# Mutating a minibinder against a bacterial nucleoside 2-deoxyribosyltransferase

The surface this binder covers on its target, a bacterial nucleoside 2-deoxyribosyltransferase, is mostly helical, with aromatic and aliphatic side chains alongside a few charged ones. The binder has 63 residues and three helices.

Target sequence: MSAKTTIFLSGGFKSDWQLKVINRYSEKFDFFNPRNHEIKEPHLYASWDIHYVRKCDILFAYMESTNPSGFGLMFELGMAYALNKTIILVDEKSHEDPVFAKYFKIAHQPSSNVFSNLEEAFLFLDKFV

Starting binder sequence: MKYDKELEAIKVMIKDMAKDEEARKVLVMIYEAVKEIEAESDDPEEKEVLKKLIEKIYEVLTQ

Backbone model:
């Protein structure tokens, strides 16, 4: 029995972007949302994140302009790349801000589907069945 | 330090990635990029975090 395509949501917790993605696509995709586990111990939430990055079909990474994702996103992207996952990277600020581009240089190297806003990424996701 | 929990979580992921040959190649790419970012940074706290990441990646790649 085939399950729905699963998306791991990688990004900052200072906005409601994860809910925006989930609410839009809940009928088409299943989601692994790190925000839901509420695990506080770093070794445990790293283990959770590693497990579900390995299990997902798509890693969706959002580098929101006012919601820094930190360095963890870079390694999640790298892991997904090494595992041949489909990667979607939304990078809102690097094209406008050279300082910001410096921080996200790592994120761009393993990514093949890069968008500058959520709407463009959603047009791509609309093409999945 | 404000990055302590994040750094601990990332170190776990670095160690996991080192177990796989393709992921190790990605760690080499990240290592080189982080070194470049560290050299260009003007923020002492950011530089300290980046140095710790560089050290950890080097450790797992050379063990």
């Amino acid at each position: 029995m085939s399950a729905k395509t699963t998306i791991f949501l990688s990004g900052g917790f200072k906005s409601d972007w994860q809910l925006k993605v989930i609410n839009r696509y809940s009928e088409k995709f299943d989601f692994f949302n790190p925000r839901n586990h509420e695990i506080k111990e770093p070794h445990l939430y790293a283990s959770w994140d590693i497990h579900y990055v390995r299990k997902c079909d798509i890693l969706f990474a959002y580098m929101e302009s006012t919601n820094p994702s930190g360095f963890g996103l870079m390694f999640e992207l790298g892991m997904a790349y090494a595992l041949n996952k489909t990667i979607i990277l939304v990078d809102e600020k690097s094209h406008e801000d050279p300082v910001f581009a410096k921080y996200f240089k790592i994120a761009h190297q393993p990514s093949s589907n890069v968008f500058s806003n959520l709407e463009e990424a959603f047009l791509f996701l609309d093409k999945f069945v | 330090m404000k990055y302590d929990k994040e750094l601990e979580a990332i170190k776990v992921m670095i160690k996991d990635m080192a177990k796989d040959e393709e992921a190790r190649k990605v760690l080499v790419m990240i290592y080189e990029a982080v070194k470049e970012i560290e050299a260009e940074s003007d923020d002492p706290e950011e530089k300290e975090v980046l140095k710790k990441l560089i050290e950890k990646i080097y450790e797992v790649l050379t063990q």

All structures here are predicted, and the binding outcomes are computed from their interfaces rather than measured. Each step mutates the working design, meaning the best so far, and is compared with it.

## Step 1: A9P, D16E and V49A

What happens when A9P and D16E in binder helix 1 accompany V49A in helix 3?

Result: Predicted binding is greatly reduced, and the mutations are dropped. P9 trades target P42 and Y45 for A46, while binder K5 stops packing against P42. E16 keeps target I50 but loses the salt bridge to R54, and A49 no longer reaches target F71. Proline may also distort the helix, but the individual effects cannot be separated.

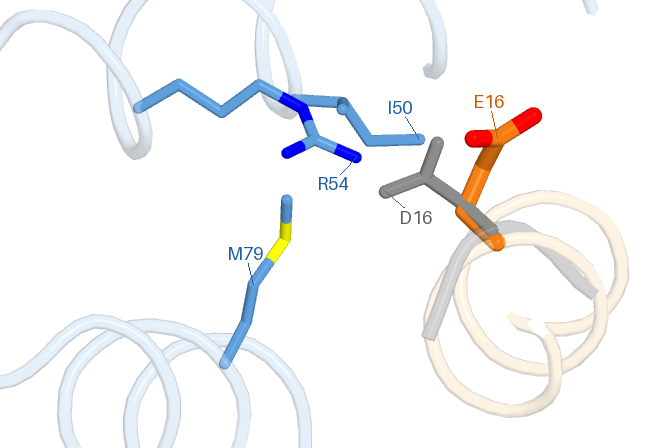
Binder D16E near target I50, R54 and M79, with the old side chain gray, the new one orange and target residues blue. Throughout, dashed lines are the polar contacts of just the one model drawn; some don't hold up in repeat predictions, and the text doesn't count them.

## Step 2: E6R, A9M and E46D

How does the binder fare with E6R and A9M in helix 1 plus E46D in helix 3?

Result: The modelled interaction gets much weaker, and the set is discarded. Originally, E6 hydrogen-bonds to the backbone of target F71 and G72, A9 rests against target P42 and Y45, and E46 hydrogen-bonds to target Y103. The variant cannot be placed reliably, so charge reversal, crowding and shorter reach are only possible explanations.

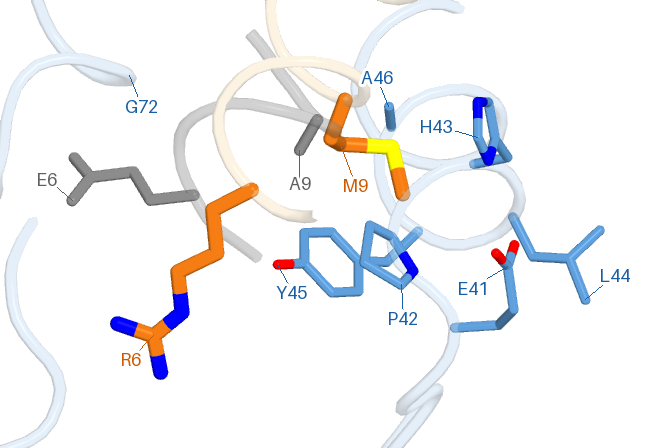
E6R and A9M, overlaid on the earlier design's pose, near target P42, Y45, A46 and G72.

## Step 3: V26N

What does a polar amide do in place of V26 in helix 2?

Result: V26N is predicted to impair binding, so valine stays. Valine lies against target G78 and Y81. Asparagine hydrogen-bonds to the G78 backbone and touches I106, but gives up Y81. The new bond probably does not repay the lost aromatic contact and the cost of removing water from an amide.

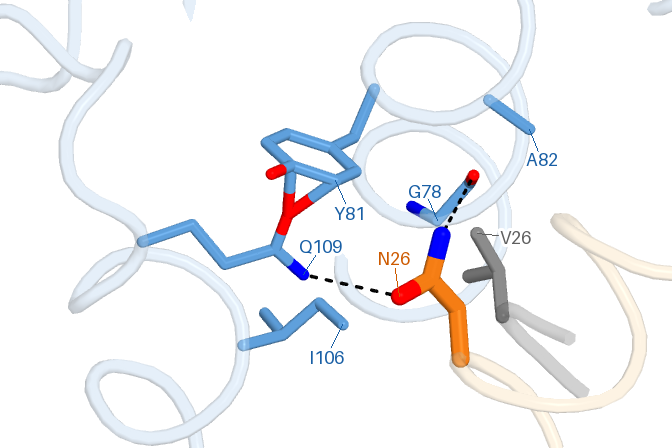
V26N beside target G78, Y81 and I106.

## Step 4: M13S

What follows from shortening M13 in helix 1 to serine?

Result: Predicted binding is reduced, and methionine is retained. Its long side chain spans target I50, F75 and E76, whereas serine reaches only F75. Binder E6 and V26 pick up packing against target F71 and A82 respectively, apparently too little to make up for the vacated space.

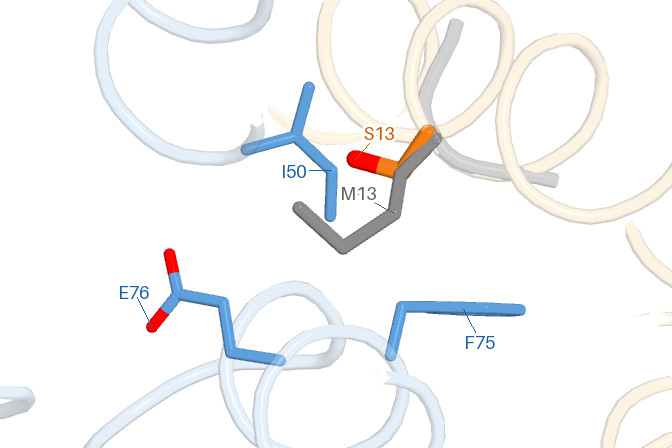
M13S with target I50, F75 and E76.

## Step 5: L53W

How does tryptophan compare with leucine at position 53 in helix 3?

Result: L53W makes the modelled interaction far weaker and is rejected. Leucine touches target F71, and tryptophan touches both F71 and F75, so the contacts alone do not explain the loss. The bulky ring may strain the packing between the binder's helices and the target.

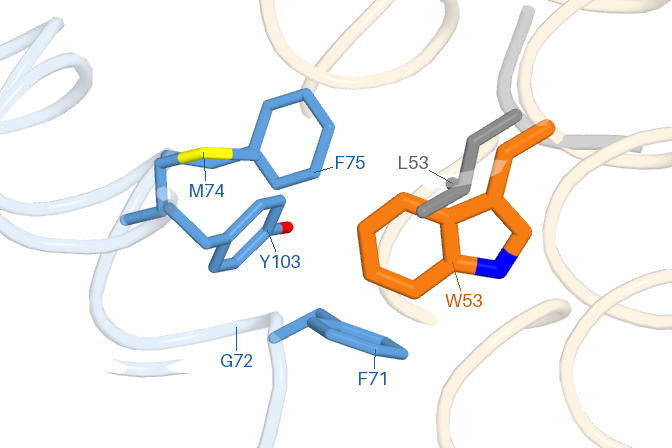
L53W among target F71, M74, F75 and Y103.

## Step 6: I30M

Does it matter if the branched I30 in helix 2 becomes methionine?

Result: Predicted binding is essentially unchanged, and the working design keeps isoleucine. Methionine preserves the contacts with target F75 and I106 and adds M74, while binder V26 gains target A82. Either hydrophobic side chain seems to serve here.

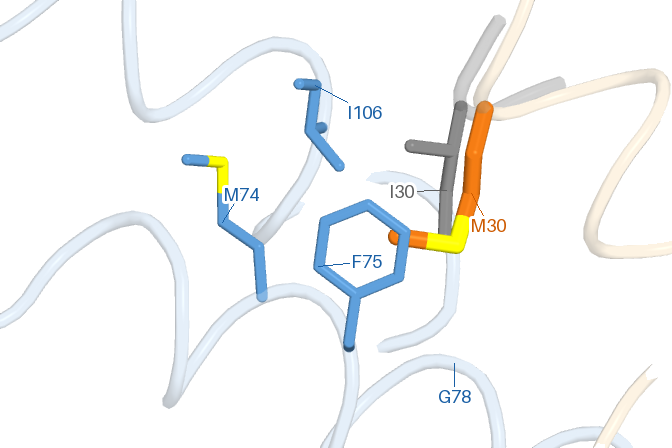
I30M next to target M74, F75 and I106.

## Step 7: D16R

What is the effect of reversing the charge at position 16 in helix 1?

Result: With D16R the modelled interaction gets weaker, so aspartate remains. Both residues touch target I50, but arginine replaces the salt bridge to target R54 with a nearby like charge. Losing that pairing is the likely cause, and new contacts from binder V26 and V34 to target A82 and M74 do not offset it.

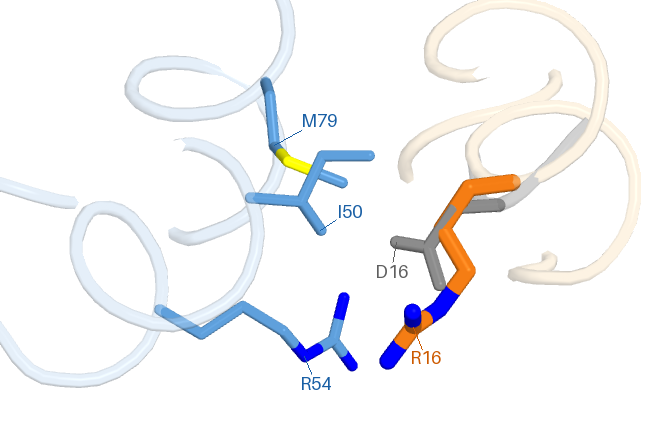
D16R near target I50, R54 and M79.

## Step 8: K5V, D16T and I37Q

What comes of combining K5V and D16T in helix 1 with I37Q in helix 2?

Result: The combination is predicted to impair binding severely and is set aside. V5 loses lysine's packing with target P42 and its backbone hydrogen bond with Y45. T16 keeps target I50 without the R54 salt bridge. Q37 meets target V99, where isoleucine only grazes Y103, and binder I30 loses target I106. The missing salt bridge echoes steps 1 and 7, though its share is not isolated.

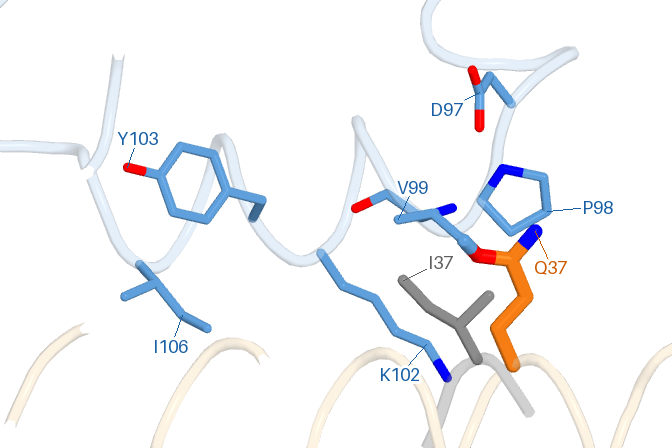
I37Q with target V99, K102, Y103 and I106.

## Step 9: M17E, E40I and L53F

How does the design respond to M17E, E40I and L53F, one in each helix?

Result: Predicted binding falls sharply, and none is kept. In the working design, M17 lies against target F75, G78 and M79, E40 against target K102, and L53 against target F71. The variant's position is too uncertain to assign new contacts. Burying a charge at position 17 is a plausible penalty, as is an aromatic ring at 53, given step 5.

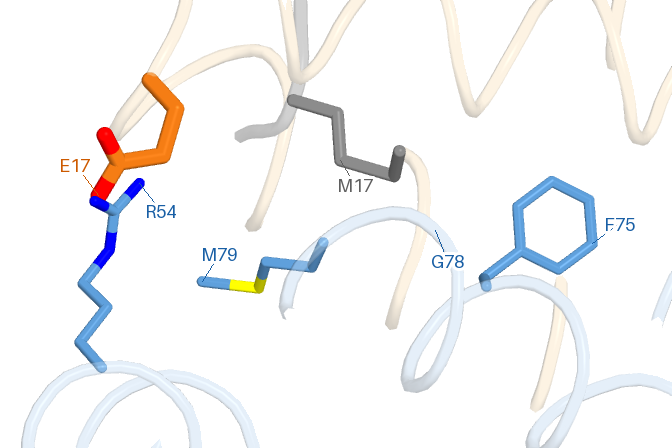
M17E, superimposed on the earlier design's pose, near target F75, G78 and M79.

## Step 10: V34L

What happens when V34 in helix 2 grows by one carbon to leucine?

Result: Predicted binding is improved, and V34L enters the working design. Valine makes no consistent contact with the target, while leucine reaches target M74. The extra length probably fills a hydrophobic gap, and leucine also suits a helix better than valine does.

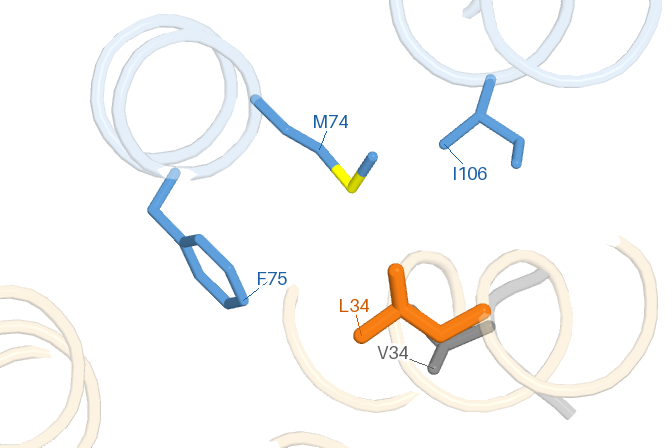
V34L beside target M74, F75 and I106.

## Step 11: Y3F, I37Y and E46I

What do Y3F in the N-terminal loop, I37Y in helix 2 and E46I in helix 3 do together?

Result: The modelled interaction gets stronger, and all three are carried forward with V34L. Residue 3 shifts from target F71 to P68 and S69. Where I37 touches target Y103, Y37 covers V99 and F100 too. E46 by now only brushes target F71, whereas I46 packs against it. Binder M29 loses target Q109. Broader nonpolar coverage may explain the gain, but no single mutation can take the credit.

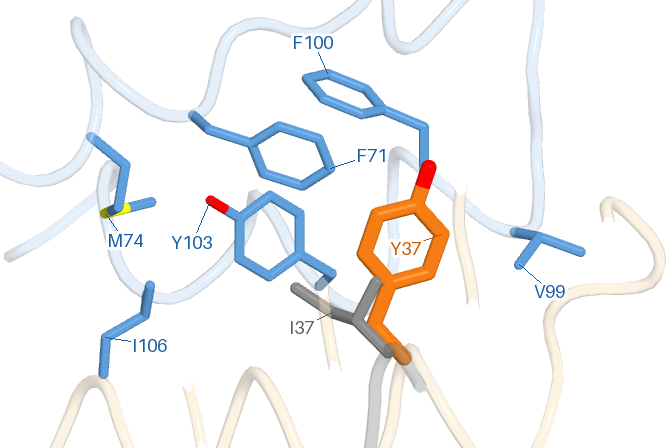
I37Y among target V99, F100 and Y103.

## Step 12: I10S

How does a small, polar serine do in place of I10 in helix 1?

Result: I10S is predicted to improve binding and joins the working design. Isoleucine touches target F71, G72 and F75. Serine keeps only F75, while binder M17 regains its own contact with that ring. The contacts do not readily explain the gain, although a smaller residue may let helix 1 settle more comfortably.

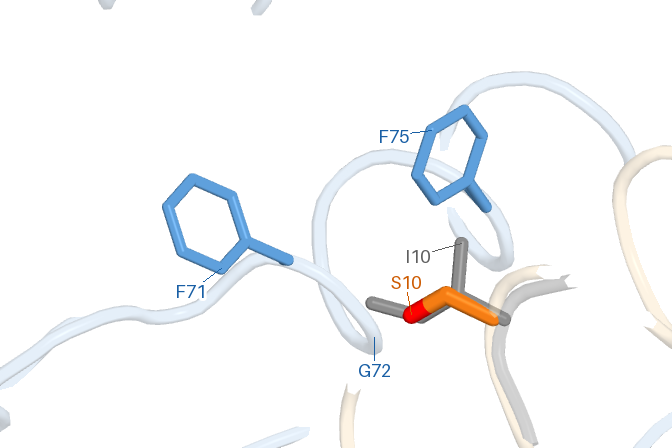
I10S with target F71, G72 and F75.

## Step 13: M29R

What does arginine do in place of M29 in helix 2?

Result: Predicted binding is reduced, so methionine stays. Arginine keeps the contact with target I106 and adds a hydrogen bond to Q109. Elsewhere, binder L34 recovers target M74, but binder A33 loses target Y103. A charge beside hydrophobic surface may cost more than the hydrogen bond returns.

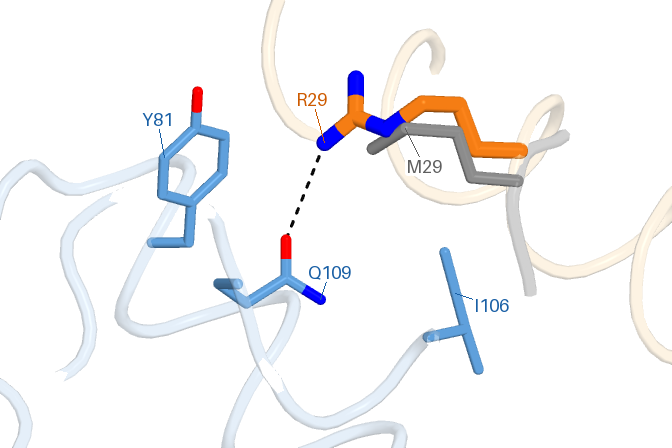
M29R near target Y81, I106 and Q109.

## Step 14: L50K

What follows when L50 in helix 3 becomes lysine?

Result: The modelled interaction gets much weaker, and L50K is dropped. Lysine still touches target F71 and adds Y103. However, binder A33 loses target Y103 and I106, and binder Y37 exchanges target V99 for K102. A charge among these aromatic rings probably unsettles the neighbouring packing of helix 2.

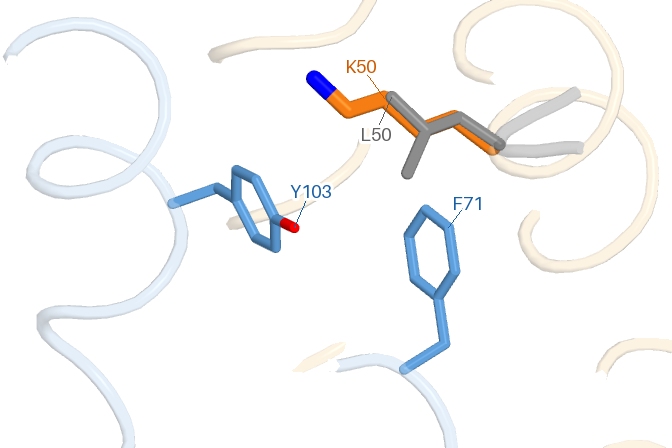
L50K beside target F71 and Y103.

## Step 15: K5D

What is the effect of reversing the charge at position 5 in helix 1?

Result: K5D leaves predicted binding about the same and is not adopted. Aspartate still rests against target P42 but lacks the backbone hydrogen bond with Y45. Neither that bond nor the positive charge appears essential.

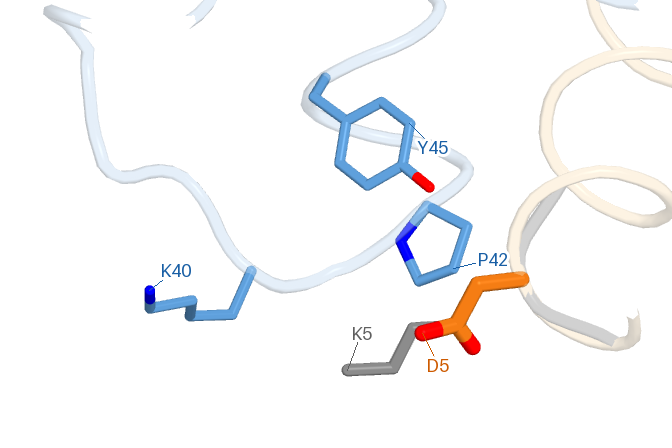
K5D with target K40, P42 and Y45.

## Step 16: L27P

How does the binder fare with proline replacing L27 in helix 2?

Result: Predicted binding is greatly reduced, and leucine is retained. Proline loses leucine's contact with target F75, and the losses spread to every helix: binder M17, V26 and L53 part from target G78, Y81 and F75 respectively. Proline cannot donate a backbone hydrogen bond, so it probably bends the helix and disturbs the bundle.

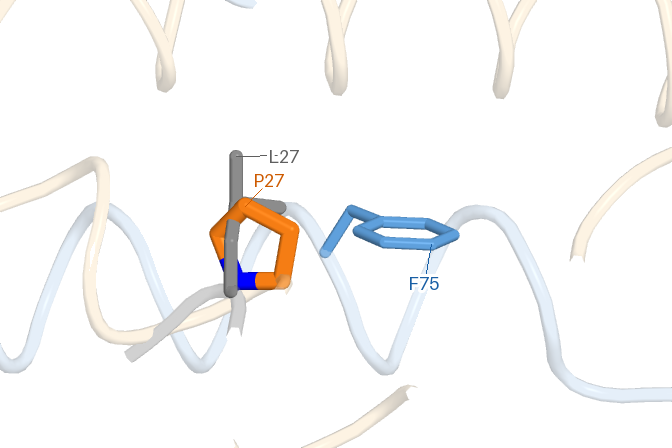
L27P next to target F75.

## Step 17: Y37F

Does it matter if Y37 in helix 2 loses its hydroxyl group?

Result: Y37F is predicted to impair binding, so tyrosine remains. Both rings touch target V99, F100 and Y103, leaving the difference unexplained by contacts. The hydroxyl may help orient the ring or suit a partly exposed edge.

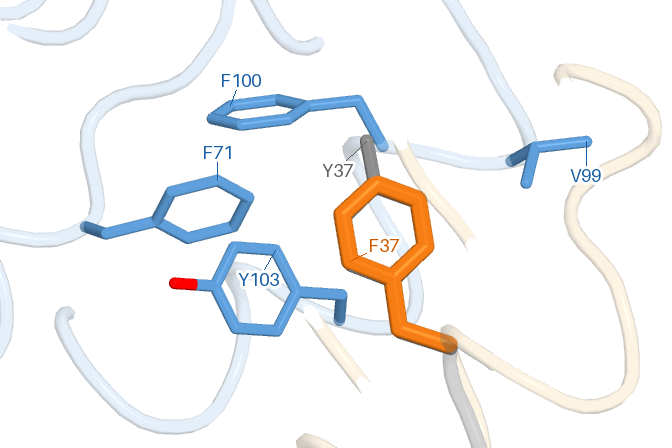
Y37F among target V99, F100 and Y103.

## Step 18: S41A

What happens when S41, in the loop after helix 2, becomes alanine?

Result: The modelled interaction holds roughly steady, and serine stays. Either residue only skims target V99, so the hydroxyl probably contributes little at this edge of the interface.

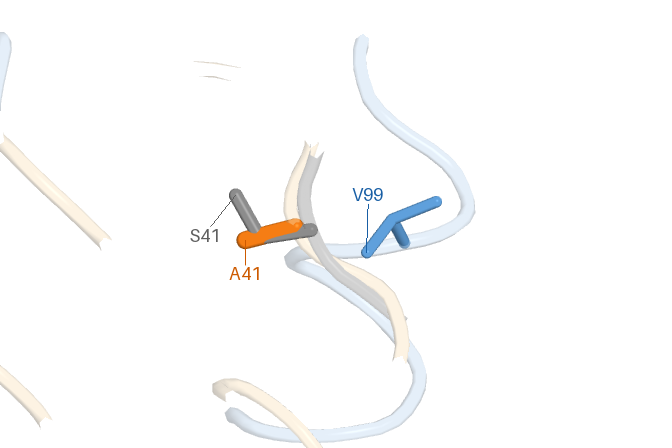
S41A near target V99.

## Step 19: E8D

What comes of shortening E8 in helix 1 to aspartate?

Result: Predicted binding is effectively unchanged, and the working design keeps glutamate. Both acids lie against target P42, a contact that apparently does not need the longer side chain.

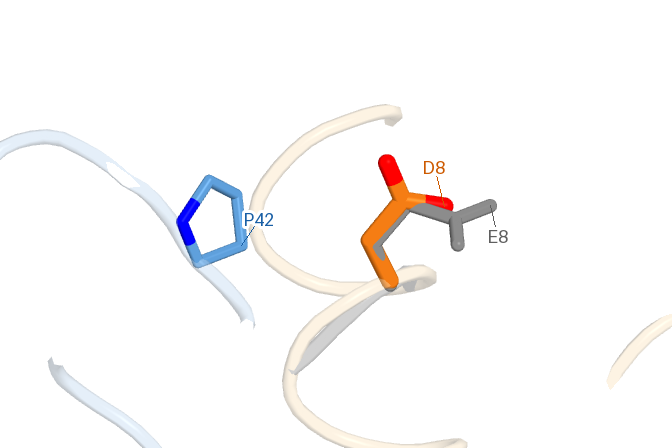
E8D beside target P42.

## The final design

The best design overall is the one reached in step 12. It carries Y3F, I10S, V34L, I37Y and E46I, and its predicted binding is far better than that of the starting design, with a confidently modelled interface.

Final binder sequence: MKFDKELEASKVMIKDMAKDEEARKVLVMIYEALKEYEAESDDPEIKEVLKKLIEKIYEVLTQ

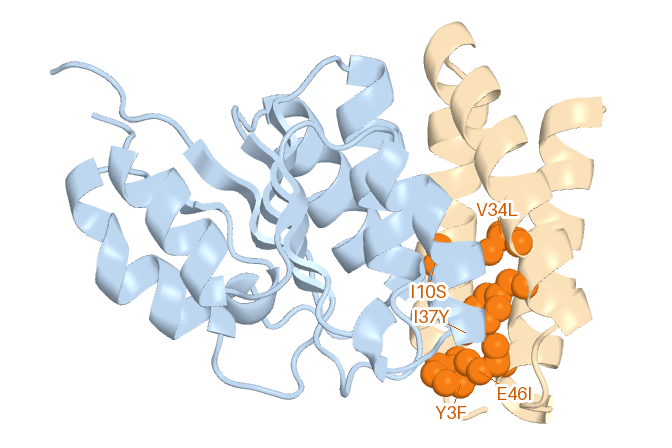
The whole final complex, with the target pale blue, the binder pale orange and the side chains that differ from the start as orange spheres.

## What this target wants from a binder

The predictions favor a hydrophobic face fitted around target F71 and F75. Binder I46, V49, L50 and L53 cover F71, while binder M13, I14, M17, L27, I30 and I57 surround F75. Size needs matching to each position: long methionine is preferred to serine at 13, serine to isoleucine at 10, leucine to valine at 34, and leucine to tryptophan at 53.

Around that core, the predictions favor tyrosine at binder position 37, against target V99, F100 and Y103, and aspartate at 16, paired with target R54. The final model also has binder E6 hydrogen-bonded to target S69 and the F71 and G72 backbone, and binder E40 paired with target K102, although neither is tested alone. The single mutations tried at binder positions 5, 8, 30 and 41 make little predicted difference.

The predictions argue against proline within the binder's helices, a positive charge facing target R54, and polar or charged replacements at binder positions 26, 29 and 50. An added contact or hydrogen bond is no assurance of better predicted binding, especially when it displaces nonpolar packing.